A nanobody against the Serratia transcription factor YjjQ

The target is YjjQ from Serratia, or possibly one domain of it: MLGIMIKDNNAAYALGLRLGLEQAFSSCAQTVKYFDFADDAWCCDIIFQQIDPGTDCLLATPYIQQGFKGIFFPIVERDTNEKGKNEVCECLRHFPIIFRDEPLGTVVDRVVRQLECRDRVKHVEHDSIMTKSCCVCGRLRLSTNEMKVIKLLSKEYSLTRISYVLKKSVKTVFTQKKSAMKKLNLKSNQELYSFIINNKEMIGLF

The starting binder is a nanobody: DVQLQESGGGLVQAGGSLRLSCAASGSVSSFFLMGWWRQAPGKEREFVARISSDGFTVLADSVKGRFTISIDSAENTLALQMNRLKPEDTAVYYCAAVDDKKYWGQGTQVTVSS

The predicted pose of the binder on its target:
Amino acid sequence: MLGIMIKDNNAAYALGLRLGLEQAFSSCAQTVKYFDFADDAWCCDIIFQQIDPGTDCLLATPYIQQGFKGIFFPIVERDTNEKGKNEVCECLRHFPIIFRDEPLGTVVDRVVRQLECRDRVKHVEHDSIMTKSCCVCGRLRLSTNEMKVIKLLSKEYSLTRISYVLKKSVKTVFTQKKSAMKKLNLKSNQELYSFIINNKEMIGLF
Amino acid sequence: DVQLQESGGGLVQAGGSLRLSCAASGSVSSFFLMGWWRQAPGKEREFVARISSDGFTVLADSVKGRFTISIDSAENTLALQMNRLKPEDTAVYYCAAVDDKKYWGQGTQVTVSS
């Protein structure tokens, strides 16, 4: 029995992927169990995660911290503009990327093949995929303090209230917020709040 | 309703070994997976190890090479063998089991003195 998590805001796509995987693994006498909550990542063999601005530097890191050691499939929107080739972060090239516009049958077949390859090398660790910084983007992984600041912002705490809770100056809290935003490639408060809204459950893991 | 009972916790010197056991009211082989979590004073809960029903194991990087998780089918228990213990391993250790629901034990204290 395989543990699977699908984190995608497109409910119709997520349902289609779920049903396709159930059918494919049933044909191999393999049953699947789905987990809906990010803190269940330790139970999962496979995680599918929609990639948004700010999450392309985190990738599987929050799940690995929860004990996930399975296969991570980033789900990416296909970009057709002149920058399409350059829109894919080099960190994503370490993962078996799924484009949302792919036929689901093709996606399911690739997942099954990737799992078979993974079983042959399942004793090999994923420990180097999530480094301190993105190798191409030059981004640094969030510090423990930066993660705490983002987590408290997601609970709608003011910087003053965060400074009280963390026993740090308001200036220090502001600096850690700005540093976290830079590391997540979030260029404005609007982008920060969009990131928080779209990733509230993952940020709960911080 | 599944009940989990941890045992084998205690005080041990650094470099020593300890074996935790978790007894279940149901068959340990019937769960999707079982595992161990720990919580040190003033810290968040931390994943330690899991074992799937097919025997596949996953360990946290902090304990890999030192801890071993196993199922004893004859005794119907989950075990955690902890070797080369460090003061940082001091925590309450919780047994977990997963099927349609998640089940947690009461926890057992492990204290590693220098």

Residues are numbered sequentially along each chain, not by an antibody scheme. All structures and effects on binding are computed from a model's assessment of the interface, and none is measured.

The site includes the target's helical D40, W42 and C43, strand residues L2, G3, K33 and F35, and loop residues M1, D45 and K69. The nanobody meets it with all three CDR loops and part of its framework, including W37 and F47, which lie against target W42.

The first variant carries F56D in CDR2, where the phenylalanine rests on target K122. The edit is predicted to be deleterious, so the starting design remains the baseline. Aspartate finds no lasting partner, which suggests that in this pose a short acid cannot stand in for the ring, even near a lysine.

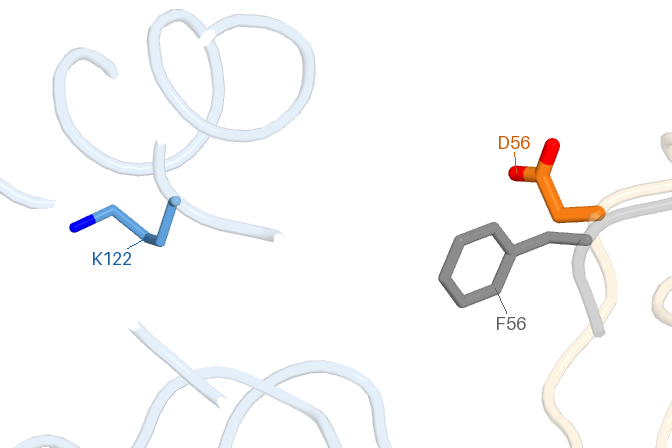
F56D beside target K122, with the old side chain gray, the new one orange and target residues blue. Throughout, dashed lines are the polar contacts of just the one model drawn; the text goes by what most predictions agree on, which may be fewer bonds.

Next come F56Y, L59S and D100N together. F56 touches target K122, the backbone of L59 hydrogen-bonds to target K69, and D100 in CDR3 grazes target K33. The predicted effect is neutral, and the edits are not kept. Y56 brushes target D45, V121 and K122, S59 only skims K69, and N100 has no stable contact. These peripheral interactions seem to tolerate some loosening.

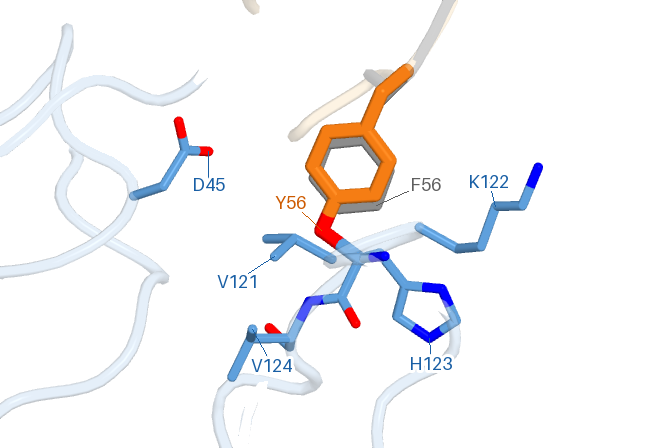
F56Y with target D45, V121, K122, H123 and V124.

R50H changes a CDR2 arginine that lies against target W42, hydrogen-bonds to its backbone and forms a salt bridge with target D45. This is predicted to be strongly deleterious. The variant cannot be placed reliably on the target, probably because histidine, shorter and mostly uncharged, cannot span the backbone and the acid as arginine does.

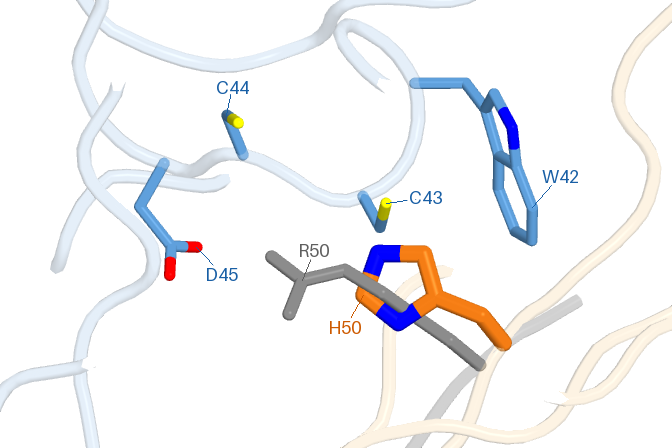
R50H with target W42, C43, C44 and D45.

Another variant combines F32Y, L59D and D99Y. F32 in CDR1 covers target M1, L2, G3, K33 and F35, while L59 and D99 make backbone hydrogen bonds to target K69 and K33, respectively. The combination is predicted to be deleterious. Y32 retains only M1, and both hydrogen bonds disappear. Any of these losses could be responsible.

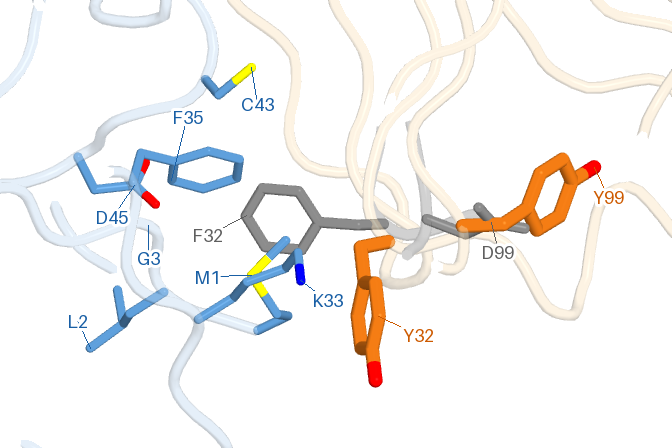
F32Y and D99Y with target residues including M1, K33 and F35.

L33F, F56D and V58I are then tried together. L33 in CDR1 sits on target W42 and C43, F56 on target K122, and V58 in CDR2 on target K69. A strongly deleterious effect is predicted, and no dependable binding mode emerges. F56D alone does less harm, so the other edits probably contribute, but their shares cannot be separated.

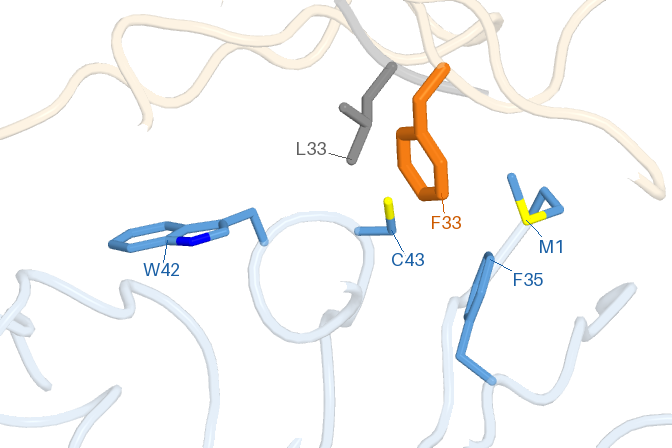
L33F with target M1, F35, W42 and C43.

L33N puts a polar amide in place of the leucine on target W42 and C43. It is predicted to be deleterious. Asparagine keeps both contacts and adds a hydrogen bond to the C43 backbone, while binder V98 gains C43 and binder F56 loses target K122. The new bond may not repay the cost of stripping water from an amide.

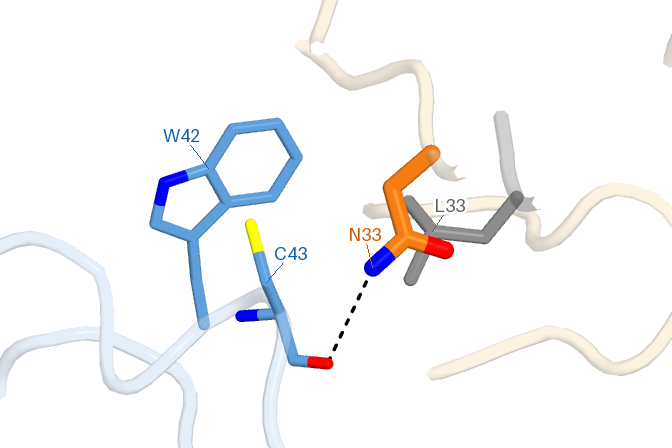
L33N with target W42 and C43.

The next variant joins L33F to D100E and K102R in CDR3. L33 contacts target W42 and C43, D100 lightly touches target K33, and K102 forms a salt bridge with target D40. The set is predicted to be beneficial, and all three edits enter the baseline. The pose shifts: F33 lies across target M1, G3, F35 and C43, E100 forms a salt bridge with K33, and R102 keeps the one with D40. Binder W37, F47 and R50 gain contacts with target Q66, K69 and C43, respectively, while binder F32 gives up L2, G3 and F35. Broader packing and the added charge pair may both help, though no edit can be credited alone.

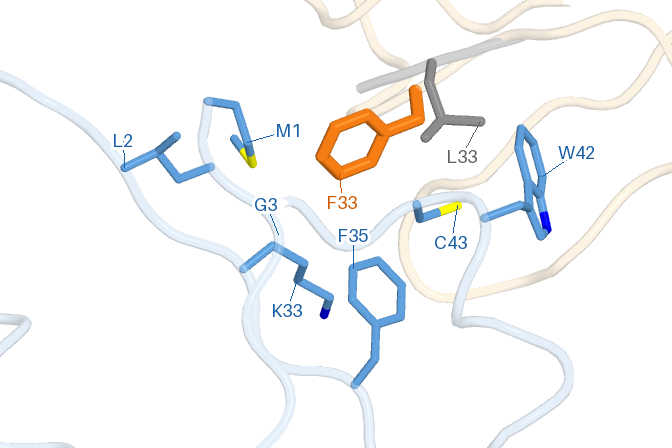
L33F with target residues including M1, G3, F35, W42 and C43.

On this baseline, F56R replaces a ring that now leans on target R120. The edit is predicted to be neutral and is set aside. Arginine hydrogen-bonds to the backbone of target M1 and pairs with target D45, but it also approaches target R118, whose like charge may cancel the gain.

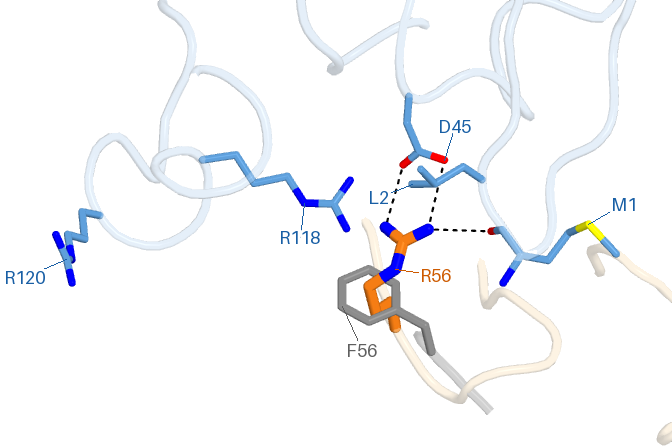
F56R with target M1, L2, D45, R118 and R120.

G35M adds a long side chain at the end of CDR1, where glycine makes only glancing contact with target W42. The prediction is strongly deleterious, with no well-defined complex. The absence of a side chain here probably leaves room for the tryptophan.

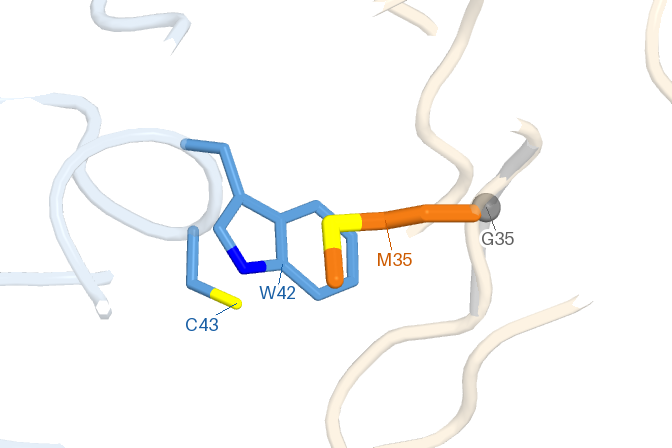
G35M laid onto the baseline pose, with target W42 and C43.

V98D alters a CDR3 valine nestled against target F35, W42 and C43. This edit is predicted to be strongly deleterious, leaving the nanobody's position uncertain. A likely reason is the cost of burying a carboxylate among nonpolar side chains.

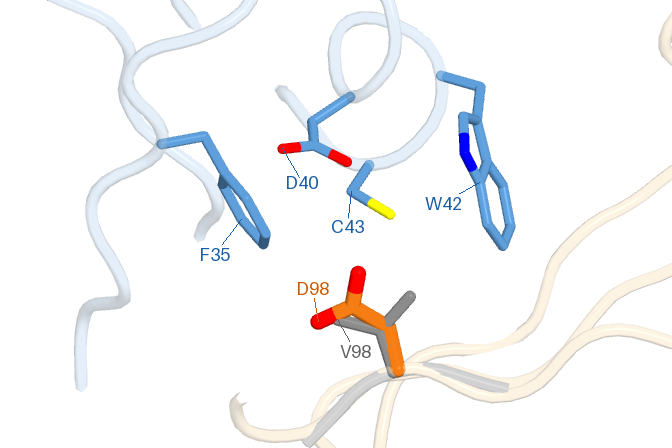
V98D laid onto the baseline pose, with target F35, D40, W42 and C43.

F32W enlarges a CDR1 ring that now touches target M1 and K33. A beneficial effect is predicted, and W32 joins the baseline. Tryptophan keeps both contacts and reaches target F35, although binder E100 loses its salt bridge with K33. The wider aromatic surface appears to outweigh that loss.

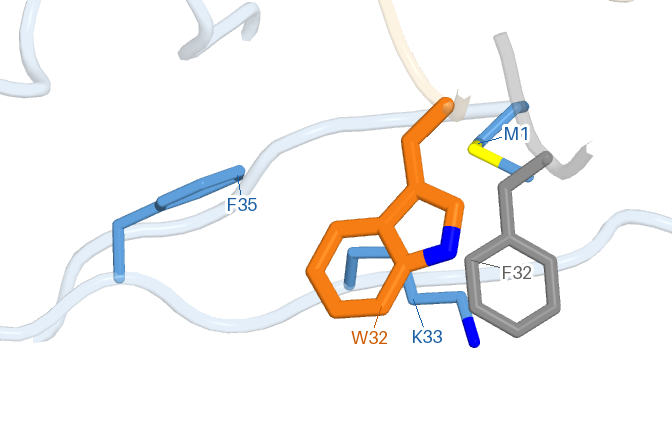
F32W with target M1, K33 and F35.

F33G, M34Q and D54E follow as a group. F33 spans target M1, G3, F35 and C43, and its neighbor M34 grazes target W42. D54 in CDR2 rests on target M1 and hydrogen-bonds to its backbone. Together the edits are predicted to be strongly deleterious, and they yield no trustworthy pose. Removing the ring could leave a cavity, but the other two changes may also matter.

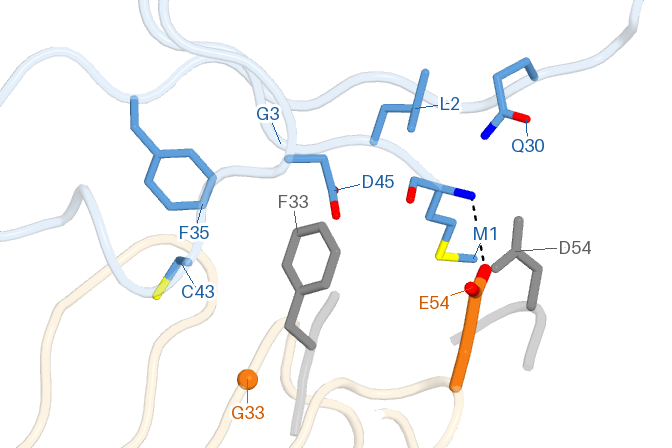
F33G and D54E with target residues including M1, G3, F35 and C43.

D54M alone exchanges the aspartate at target M1 for a longer, nonpolar residue. The exchange is predicted to be strongly deleterious. With no reliable structure to inspect, one can only infer that a short hydrogen-bond acceptor suits the start of the target chain.

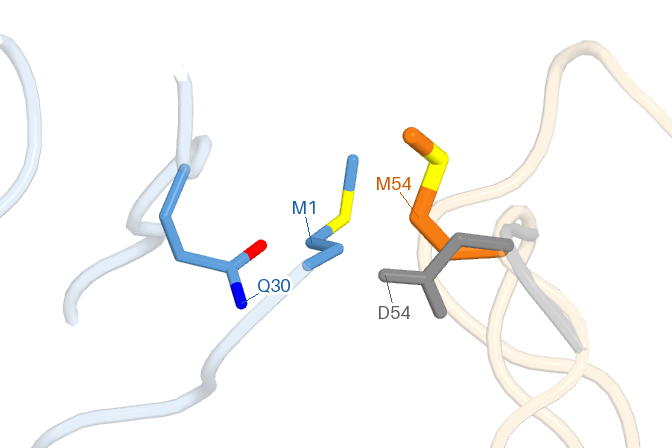
D54M laid onto the baseline pose, with target M1 and Q30.

Another group comprises F33Y, D54T and A96L. F33 covers the patch around target F35 and C43, D54 engages target M1, and A96 in CDR3 abuts target W42. The predicted effect is strongly deleterious, and the binding mode is unresolved. A buried hydroxyl, a lost hydrogen bond and crowding of W42 are all possible causes.

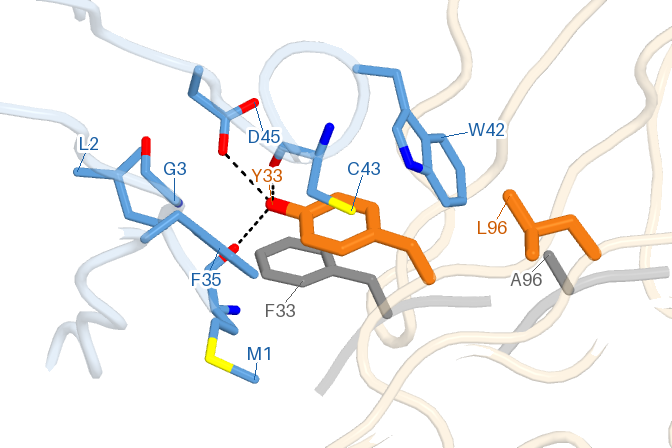
F33Y and A96L with target residues including M1, F35, W42 and C43.

F56D is now made on the current baseline, where the ring only brushes target D45 and R118. Here it is predicted to be neutral, and F56 stays. D56 skims target M1, binder F33 loses target G3, and binder D61 nears the like charge of target D127. The contrast with the first variant suggests that the ring has little packing left to lose in this pose.

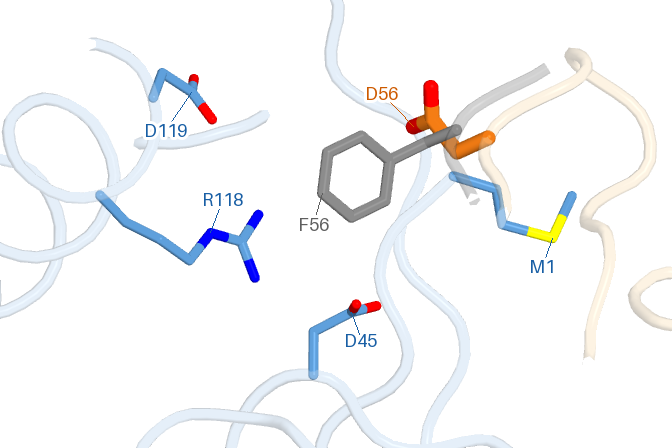
F56D with target M1, D45, R118 and D119.

S53D changes a CDR2 serine in faint contact with target M1. The prediction is neutral, so the baseline stands. Aspartate settles against M1 and hydrogen-bonds to its backbone, and the contacts do not explain why this brings no advantage.

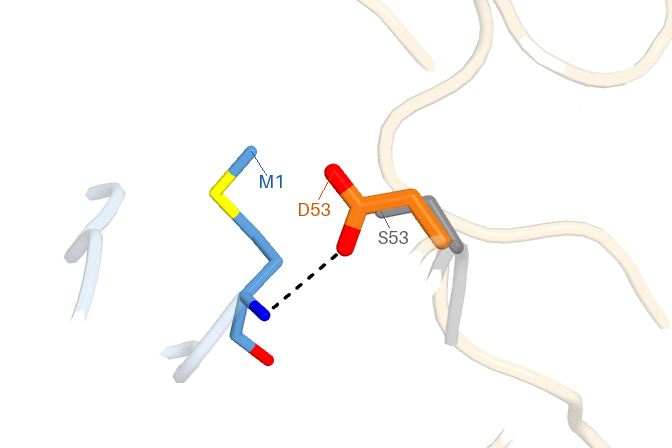
S53D with target M1.

The best design carries F32W, L33F, D100E and K102R, which together are predicted to be strongly beneficial relative to the start: DVQLQESGGGLVQAGGSLRLSCAASGSVSSFWFMGWWRQAPGKEREFVARISSDGFTVLADSVKGRFTISIDSAENTLALQMNRLKPEDTAVYYCAAVDEKRYWGQGTQVTVSS

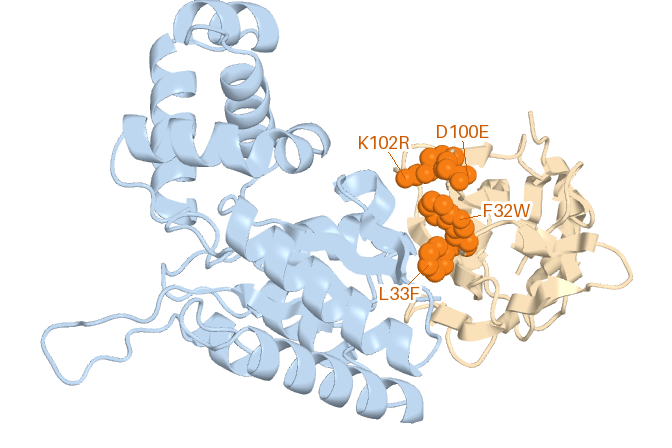
The final complex, with the target pale blue, the binder pale orange and the side chains that differ from the start as orange spheres.

The predictions favor a binder that covers the target's M1, F35 and C43 with aromatic rings, tryptophan at position 32 and phenylalanine at 33, though the latter's benefit is seen only alongside E100 and R102. Around target W42 they favor a close nonpolar fit, supplied by binder W37, F47, A96 and V98, with glycine at 35 apparently leaving room. Polar anchors surround this core: binder R50 meets target D45 and the backbone of W42 through C44, binder D54 meets the target M1 backbone, and binder D61 and R102 pair with target K69 and D40.

The edits to avoid are those that add bulk at binder position 35, put a charge at 98 or a small polar residue at 33, or give up the arginine at 50 or the aspartate at 54. In the shifted pose, positions 53 and 56 appear tolerant, but extra polar contacts there bring no predicted gain in binding.